Side chain changes in a minibinder against phage tail tip assembly protein K

The target was the NlpC/P60 domain of tail tip assembly protein K from an Escherichia phage.

Target sequence: VSWPEGDLRTIQPRGELPLLERPFVLGHFDCWGLVMSYFRQTHGIELHDYRVDYPWWENSYPDNFYQDCWYECGFREFDGPPQEGDLVIMQVQADKWNHAGILLEGNMLLHHLYGHLSQRVPYGGYWQERTMKIVRYK

Starting binder sequence: SKKLLKEFERVAKKFFRAAKNGEDYTKYLKELADIIEKYGVKSANLRASAKLLEEYKDYSYIAEAIVKQMLIDIKNQ

Modelled complex:
Amino acid sequence: VSWPEGDLRTIQPRGELPLLERPFVLGHFDCWGLVMSYFRQTHGIELHDYRVDYPWWENSYPDNFYQDCWYECGFREFDGPPQEGDLVIMQVQADKWNHAGILLEGNMLLHHLYGHLSQRVPYGGYWQERTMKIVRYK
Amino acid sequence: SKKLLKEFERVAKKFFRAAKNGEDYTKYLKELADIIEKYGVKSANLRASAKLLEEYKDYSYIAEAIVKQMLIDIKNQ
Repeated sequence: VSWPEGDLRTIQPRGELPLLERPFVLGHFDCWGLVMSYFRQTHGIELHDYRVDYPWWENSYPDNFYQDCWYECGFREFDGPPQEGDLVIMQVQADKWNHAGILLEGNMLLHHLYGHLSQRVPYGGYWQERTMKIVRYK
Repeated sequence: SKKLLKEFERVAKKFFRAAKNGEDYTKYLKELADIIEKYGVKSANLRASAKLLEEYKDYSYIAEAIVKQMLIDIKNQ
């Protein structure tokens, strides 16, 4: 197995980055990047990297990642109540489903909103009202 | 503002040079944060990046991306 130098140095750090208080950098430290980190750190699962460094959710771009790609990424619809580890897909002040986070124990949401540090917040109310779909990794 | 952009660019150049040369670049991130705070601009992203990169130095490319994006944002304001 060969390891390209760039890939090894940029995506496989010696210590894992904390999930909270990450600075926001579209295409690097963003909402999907946090979800990828959660699954890698918690479950050893490497999700497909959909990150791009442009505001893909704006109508001028053809991309519609959260609405179009959750199934092929390994997530499925489910019966019954949401649980820890479920992917929460949201629509926040946009025409597309533009945001995602992870449901945590205690009805908390782990997410990295554009322009904010990554955080854990109560899921109910604002975020719940903007939820379009909750799906579960199978 | 034009004044903010000039001050920010001056220190950003030092930051990029230090990052390229393997020198202590985190002090420039803190200085950039101080500059934007004088003009009422939120600094949390810059200060978080400085804190993160003191412990995770292999991630310097993140700081470069942040500073580049901020230059764009400041120019468009």

Every structure and effect described here came from computer prediction, and none was measured in an experiment.

The first candidate, A44V in helix 3 of the binder, was predicted to weaken binding relative to the starting design. Ala44 had only grazed the target's Leu117, whereas valine rested against it. Farther along the helix, however, the binder's Leu52 exchanged the target's Pro23 and Phe29 for Pro18, a rearrangement that may have outweighed the added hydrophobic contact.

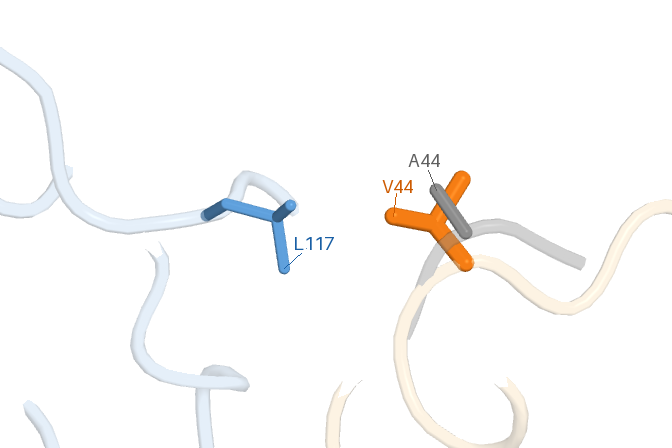
A44V is shown beside target Leu117, with the old side chain in gray, the new one in orange and the target in blue. Each close-up shows one of several predicted models, with close polar atoms joined by dashes; the discussion ignores those that don't recur across predictions.

N45M, also in helix 3, was expected to leave affinity about the same, so the starting design remained the incumbent. Asn45 lay against the target's Pro23 and Phe24 and formed a hydrogen bond to the Phe24 backbone. Methionine kept both neighbors but lost the bond. A new salt bridge from binder Glu55 to target Arg14 may have helped compensate.

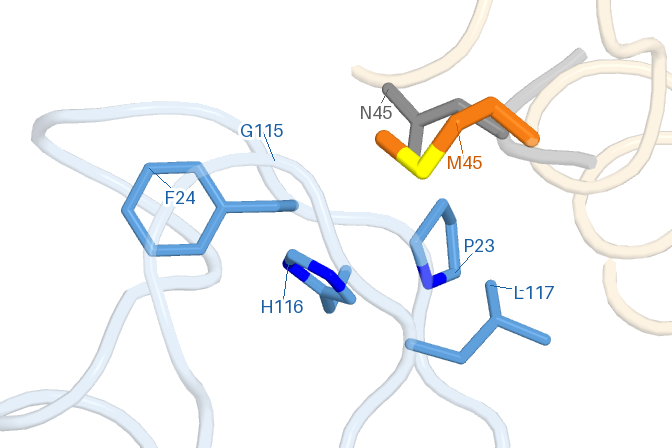
N45M is shown with target Pro23, Phe24, Gly115, His116 and Leu117.

The candidate carrying L52F in helix 3 was expected to be a weaker binder. Phenylalanine met the same target residues as leucine, namely Leu17, Pro23 and Phe29, but binder Ala48 lost target Pro23 and binder Ile62 lost target Phe29. The larger side chain probably disturbed the fit around it.

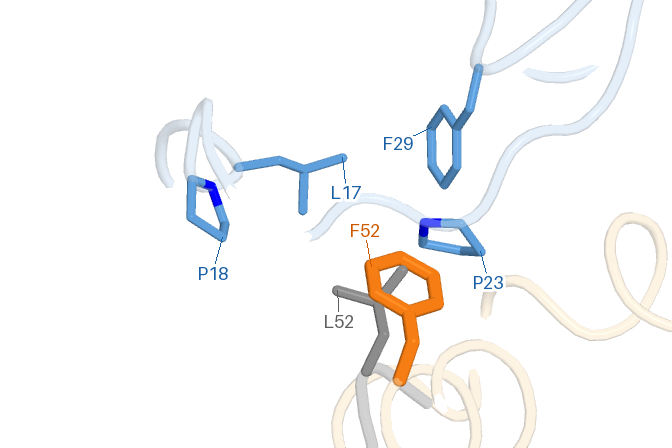
L52F is shown among target Leu17, Pro18, Pro23 and Phe29.

S49L, a turn earlier in that helix, was predicted to reduce affinity. Serine and leucine both touched the target's Pro23, but with leucine present, binder Ile66 parted from target Pro23 and Val25. The extra bulk may have held helix 4 away from this loop.

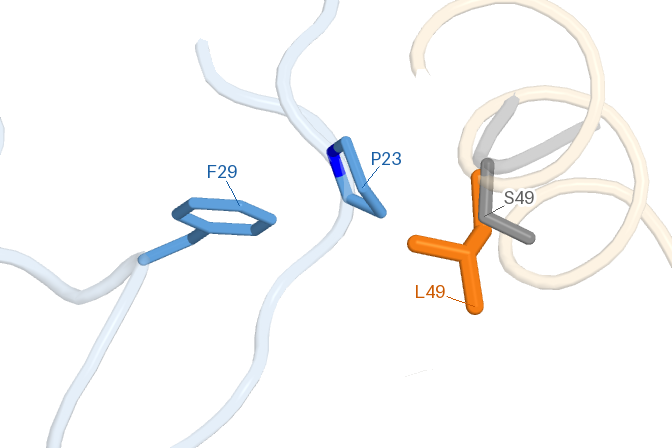
S49L is shown near target Pro23 and Phe29.

In helix 4, I62Y made little difference to predicted binding. Tyrosine retained the isoleucine's contacts with target His28 and Phe29, reached Pro13 and hydrogen bonded to the backbone of Ile11. The binder also shifted, and its Ala48 left target Pro23, so gains and losses appeared to cancel.

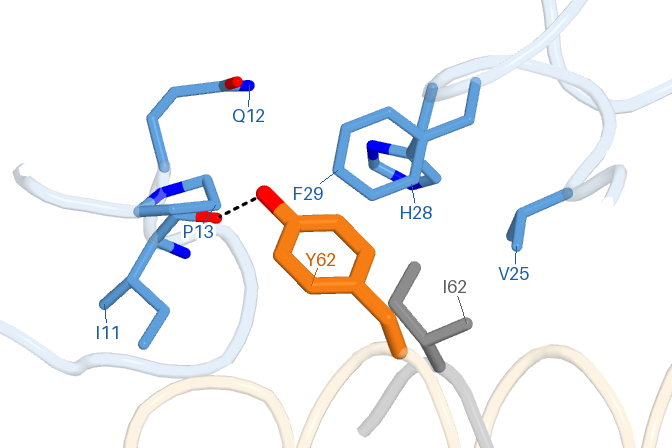
I62Y is shown with target Ile11, Gln12, Pro13, Val25, His28 and Phe29.

D58Q, in the loop between helices 3 and 4, was expected to bind about as well as the incumbent. Neither aspartate nor glutamine made lasting contact with the target. The binder moved, its Tyr56 trading target Leu17 and Pro18 for Pro13 and Phe29, with no evident benefit.

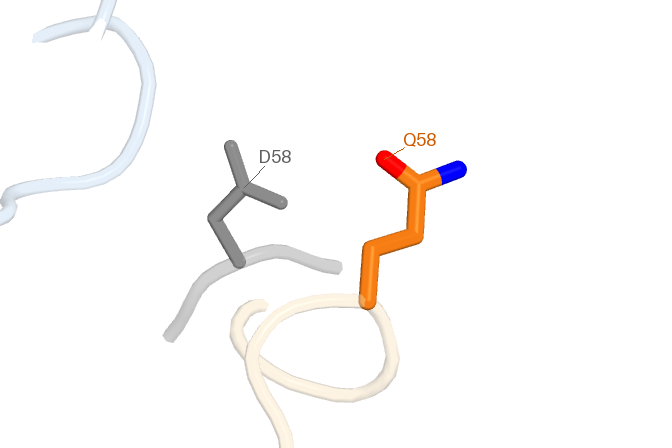
D58Q is shown with the old binder laid onto the new pose and no target residue close enough to draw.

A48Y in helix 3 was predicted to weaken binding greatly. The methyl group of Ala48 had nestled against the target's Pro23 and Leu117. With tyrosine, the binder could not be placed reliably, so there were no new contacts to interpret. Most likely the site had no room for an aromatic ring.

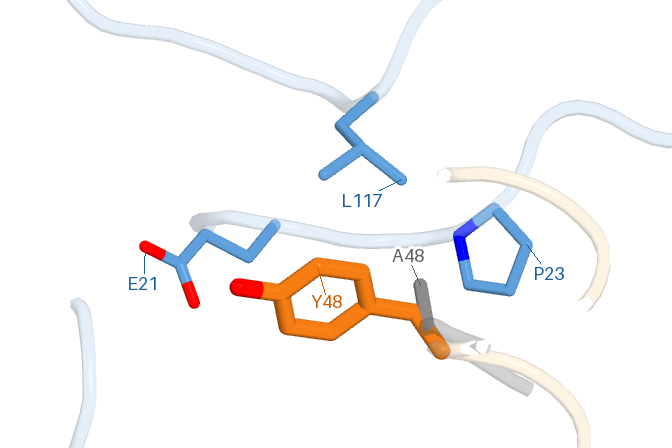
A48Y is shown with target Glu21, Pro23 and Leu117.

Back in the loop, D58T left the expected affinity essentially unchanged. Threonine, like aspartate, found no steady partner on the target. The binder repositioned, its Asn45 gaining target Gly115 and its Ala48 losing target Leu117. Together with the glutamine result, this suggested a tolerant position.

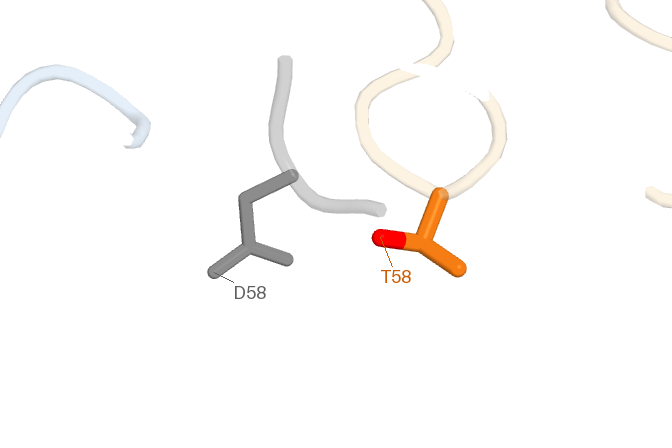
D58T is shown with the old binder superimposed on the new pose and no target residue within drawing range.

K2E in helix 1 was predicted to be neutral for binding. Neither side chain engaged the target, which probably explained why reversing the charge mattered so little, although some contacts along binder helix 3 were reshuffled.

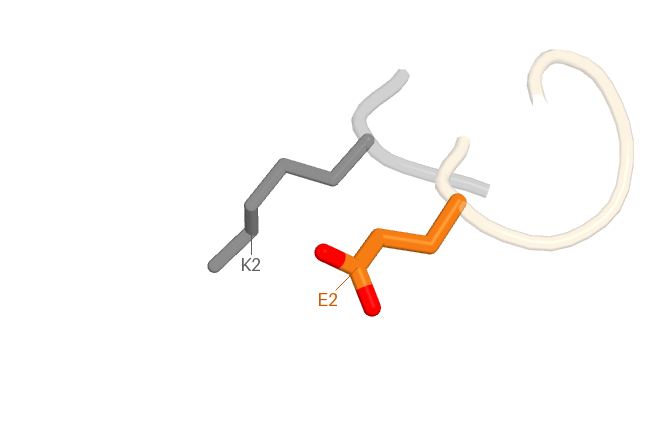
K2E is shown with no target residue near enough to appear.

With I66N in helix 4, predicted affinity stayed about level. Isoleucine had leaned on the target's Pro23 and Val25, while the polar asparagine only brushed Val25. The binder settled differently, bringing its Asn45 to target Gly115 and its Tyr56 to target Gly15, which perhaps offset the lost hydrophobic contact.

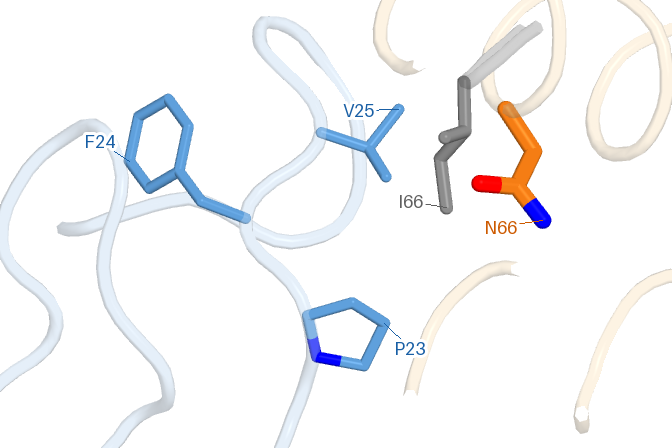
I66N is shown beside target Pro23, Phe24 and Val25.

N45F in helix 3 was expected to reduce affinity sharply. Asparagine had fitted against target Pro23 and Phe24 and bonded to the backbone there, but phenylalanine yielded no trustworthy arrangement of the complex. Since methionine had given up the same hydrogen bond at little cost, the rigid, bulky ring was the likelier problem.

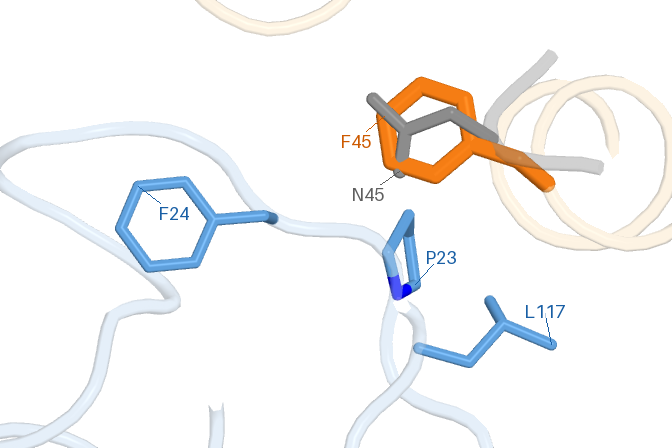
N45F is shown with target Pro23, Phe24 and Leu117.

A44E, at the neighboring position, was predicted to strengthen binding slightly, and this candidate became the incumbent. Glutamate lay against the target's Leu117, which alanine had scarcely reached, while binder Leu52 lost target Pro23. Valine had also reached Leu117, so that contact alone could not explain the gain. Glutamate's flexibility, charge or greater ease in a helix may have made the difference.

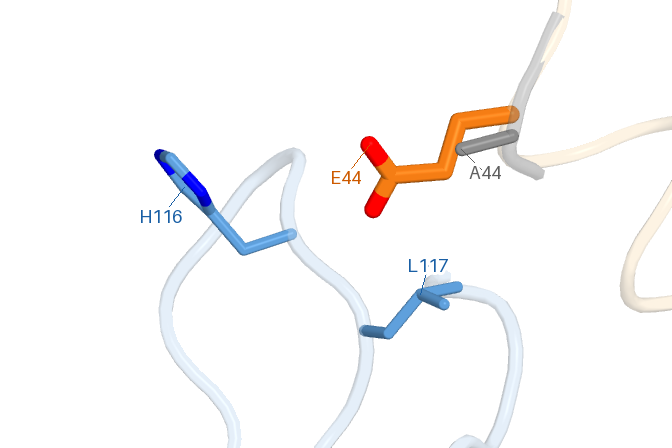
A44E is shown next to target His116 and Leu117.

Added to A44E, the helix 4 change Y61H had no clear effect on predicted binding and was not kept. Tyrosine had rested on the target's His28, which the smaller histidine merely skimmed. Gains elsewhere, including a hydrogen bond from binder Lys42 to target His116, may have balanced the loss.

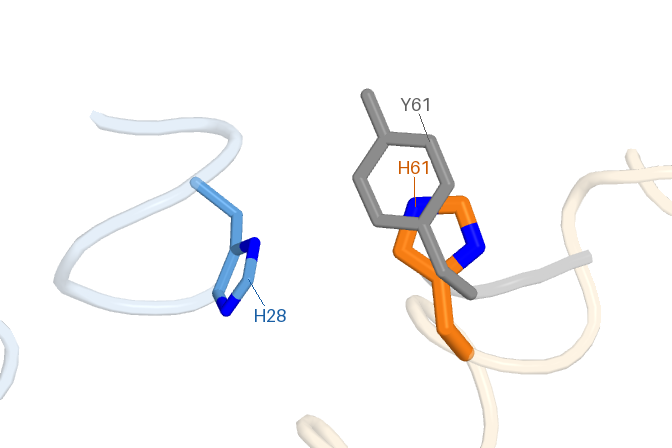
Y61H is shown beside target His28.

Y59S, in the loop before helix 4, was expected to enhance affinity, and it joined A44E in the incumbent. Tyrosine had contacted the target's Leu17, whereas serine had no persistent partner. As the binder shifted, its Asn45, Leu52 and Tyr56 gained target Gly115, Pro23 and Phe29, respectively, though other contacts lapsed, including that of binder Ile62 with target His28. Removing the ring may have freed helix 3 to sit more favorably.

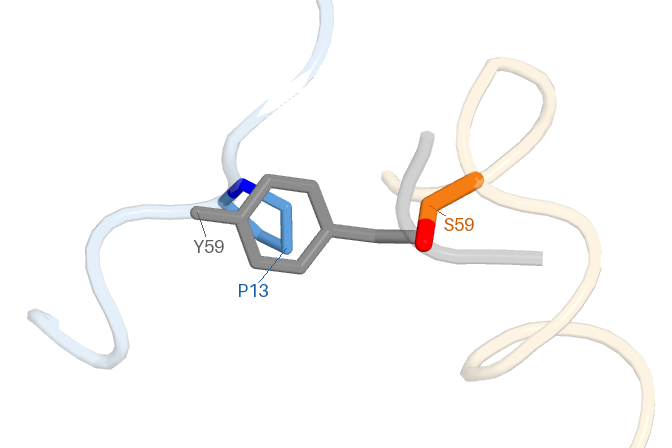
Y59S is shown near target Pro13, with the old binder laid onto the new pose.

The candidate adding L52V in helix 3 was expected to be a stronger binder than the incumbent, and replaced it. Leucine had pressed on target Leu17, Pro23 and Phe29, while valine touched Leu17 and Pro23 only lightly. The target's His28 regained binder Ile62 and lost binder Tyr61 and Ala65. These contacts did not readily explain the gain. A preference for less bulk would fit both this result and L52F, although the two were tried in different backgrounds.

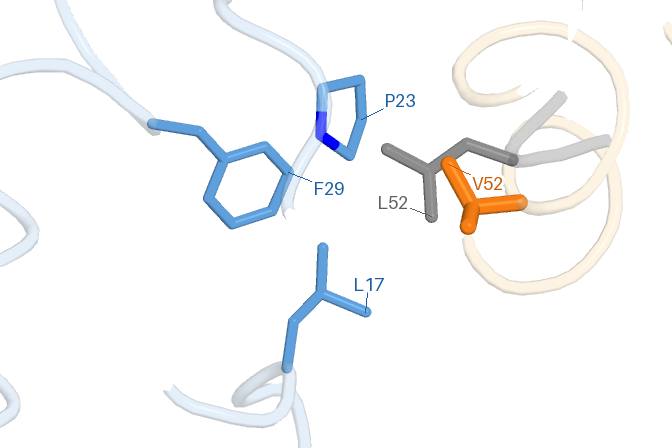
L52V is shown with target Leu17, Pro23 and Phe29.

The best design overall was A44E+Y59S+L52V, which was predicted to bind far more strongly than the starting design.

Final binder sequence: SKKLLKEFERVAKKFFRAAKNGEDYTKYLKELADIIEKYGVKSENLRASAKVLEEYKDSSYIAEAIVKQMLIDIKNQ

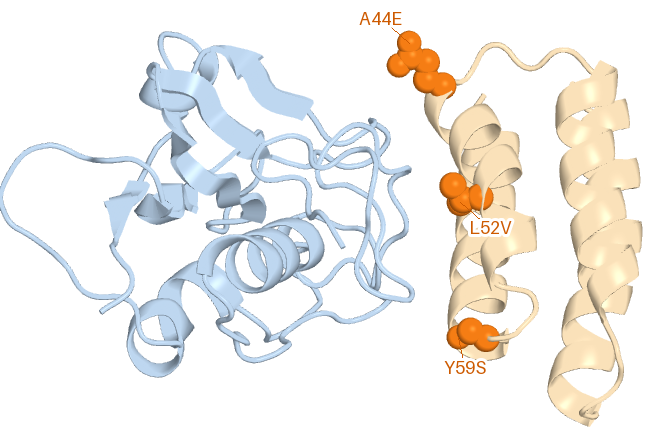
The whole final complex is shown with the target in pale blue, the binder in pale orange and the side chains that differ from the start as orange spheres.

The predictions favored a binder that laid helices 3 and 4 across the target's loops, centered on the largely hydrophobic stretch from Pro23 to Phe29. In the confidently modelled final complex, binder Asn45 sat against target Pro23 and Phe24 and hydrogen bonded to the Phe24 backbone. Along the same helix, binder Glu44, Ala48 and Tyr56 met target Leu117, Pro23 and Phe29, respectively. From helix 4, binder Ile62 and Ile66 rested on target His28 and Val25, and binder Lys68 formed a salt bridge with target Asp53. Binder Gln69 lay against target Phe24 and Val25 while hydrogen bonding to Tyr114 and the Leu26 backbone.

On the binder, the predictions thus favored a small residue at 48, asparagine or a flexible substitute such as methionine at 45 and, by a narrow margin, glutamate at 44. The final contacts suggested keeping an aromatic ring at 56, a positive charge at 68 and an amide at 69, though these positions were never varied. Isoleucine served at 62 and 66, but tyrosine at the former and asparagine at the latter did about as well.

The choices to avoid, by these predictions, were aromatic rings at binder positions 45 and 48 above all, followed by valine at 44, leucine at 49 and phenylalanine at 52. The clearest predicted gains came from smaller side chains, valine at 52 and serine at 59, even though each touched the target less than the residue it replaced.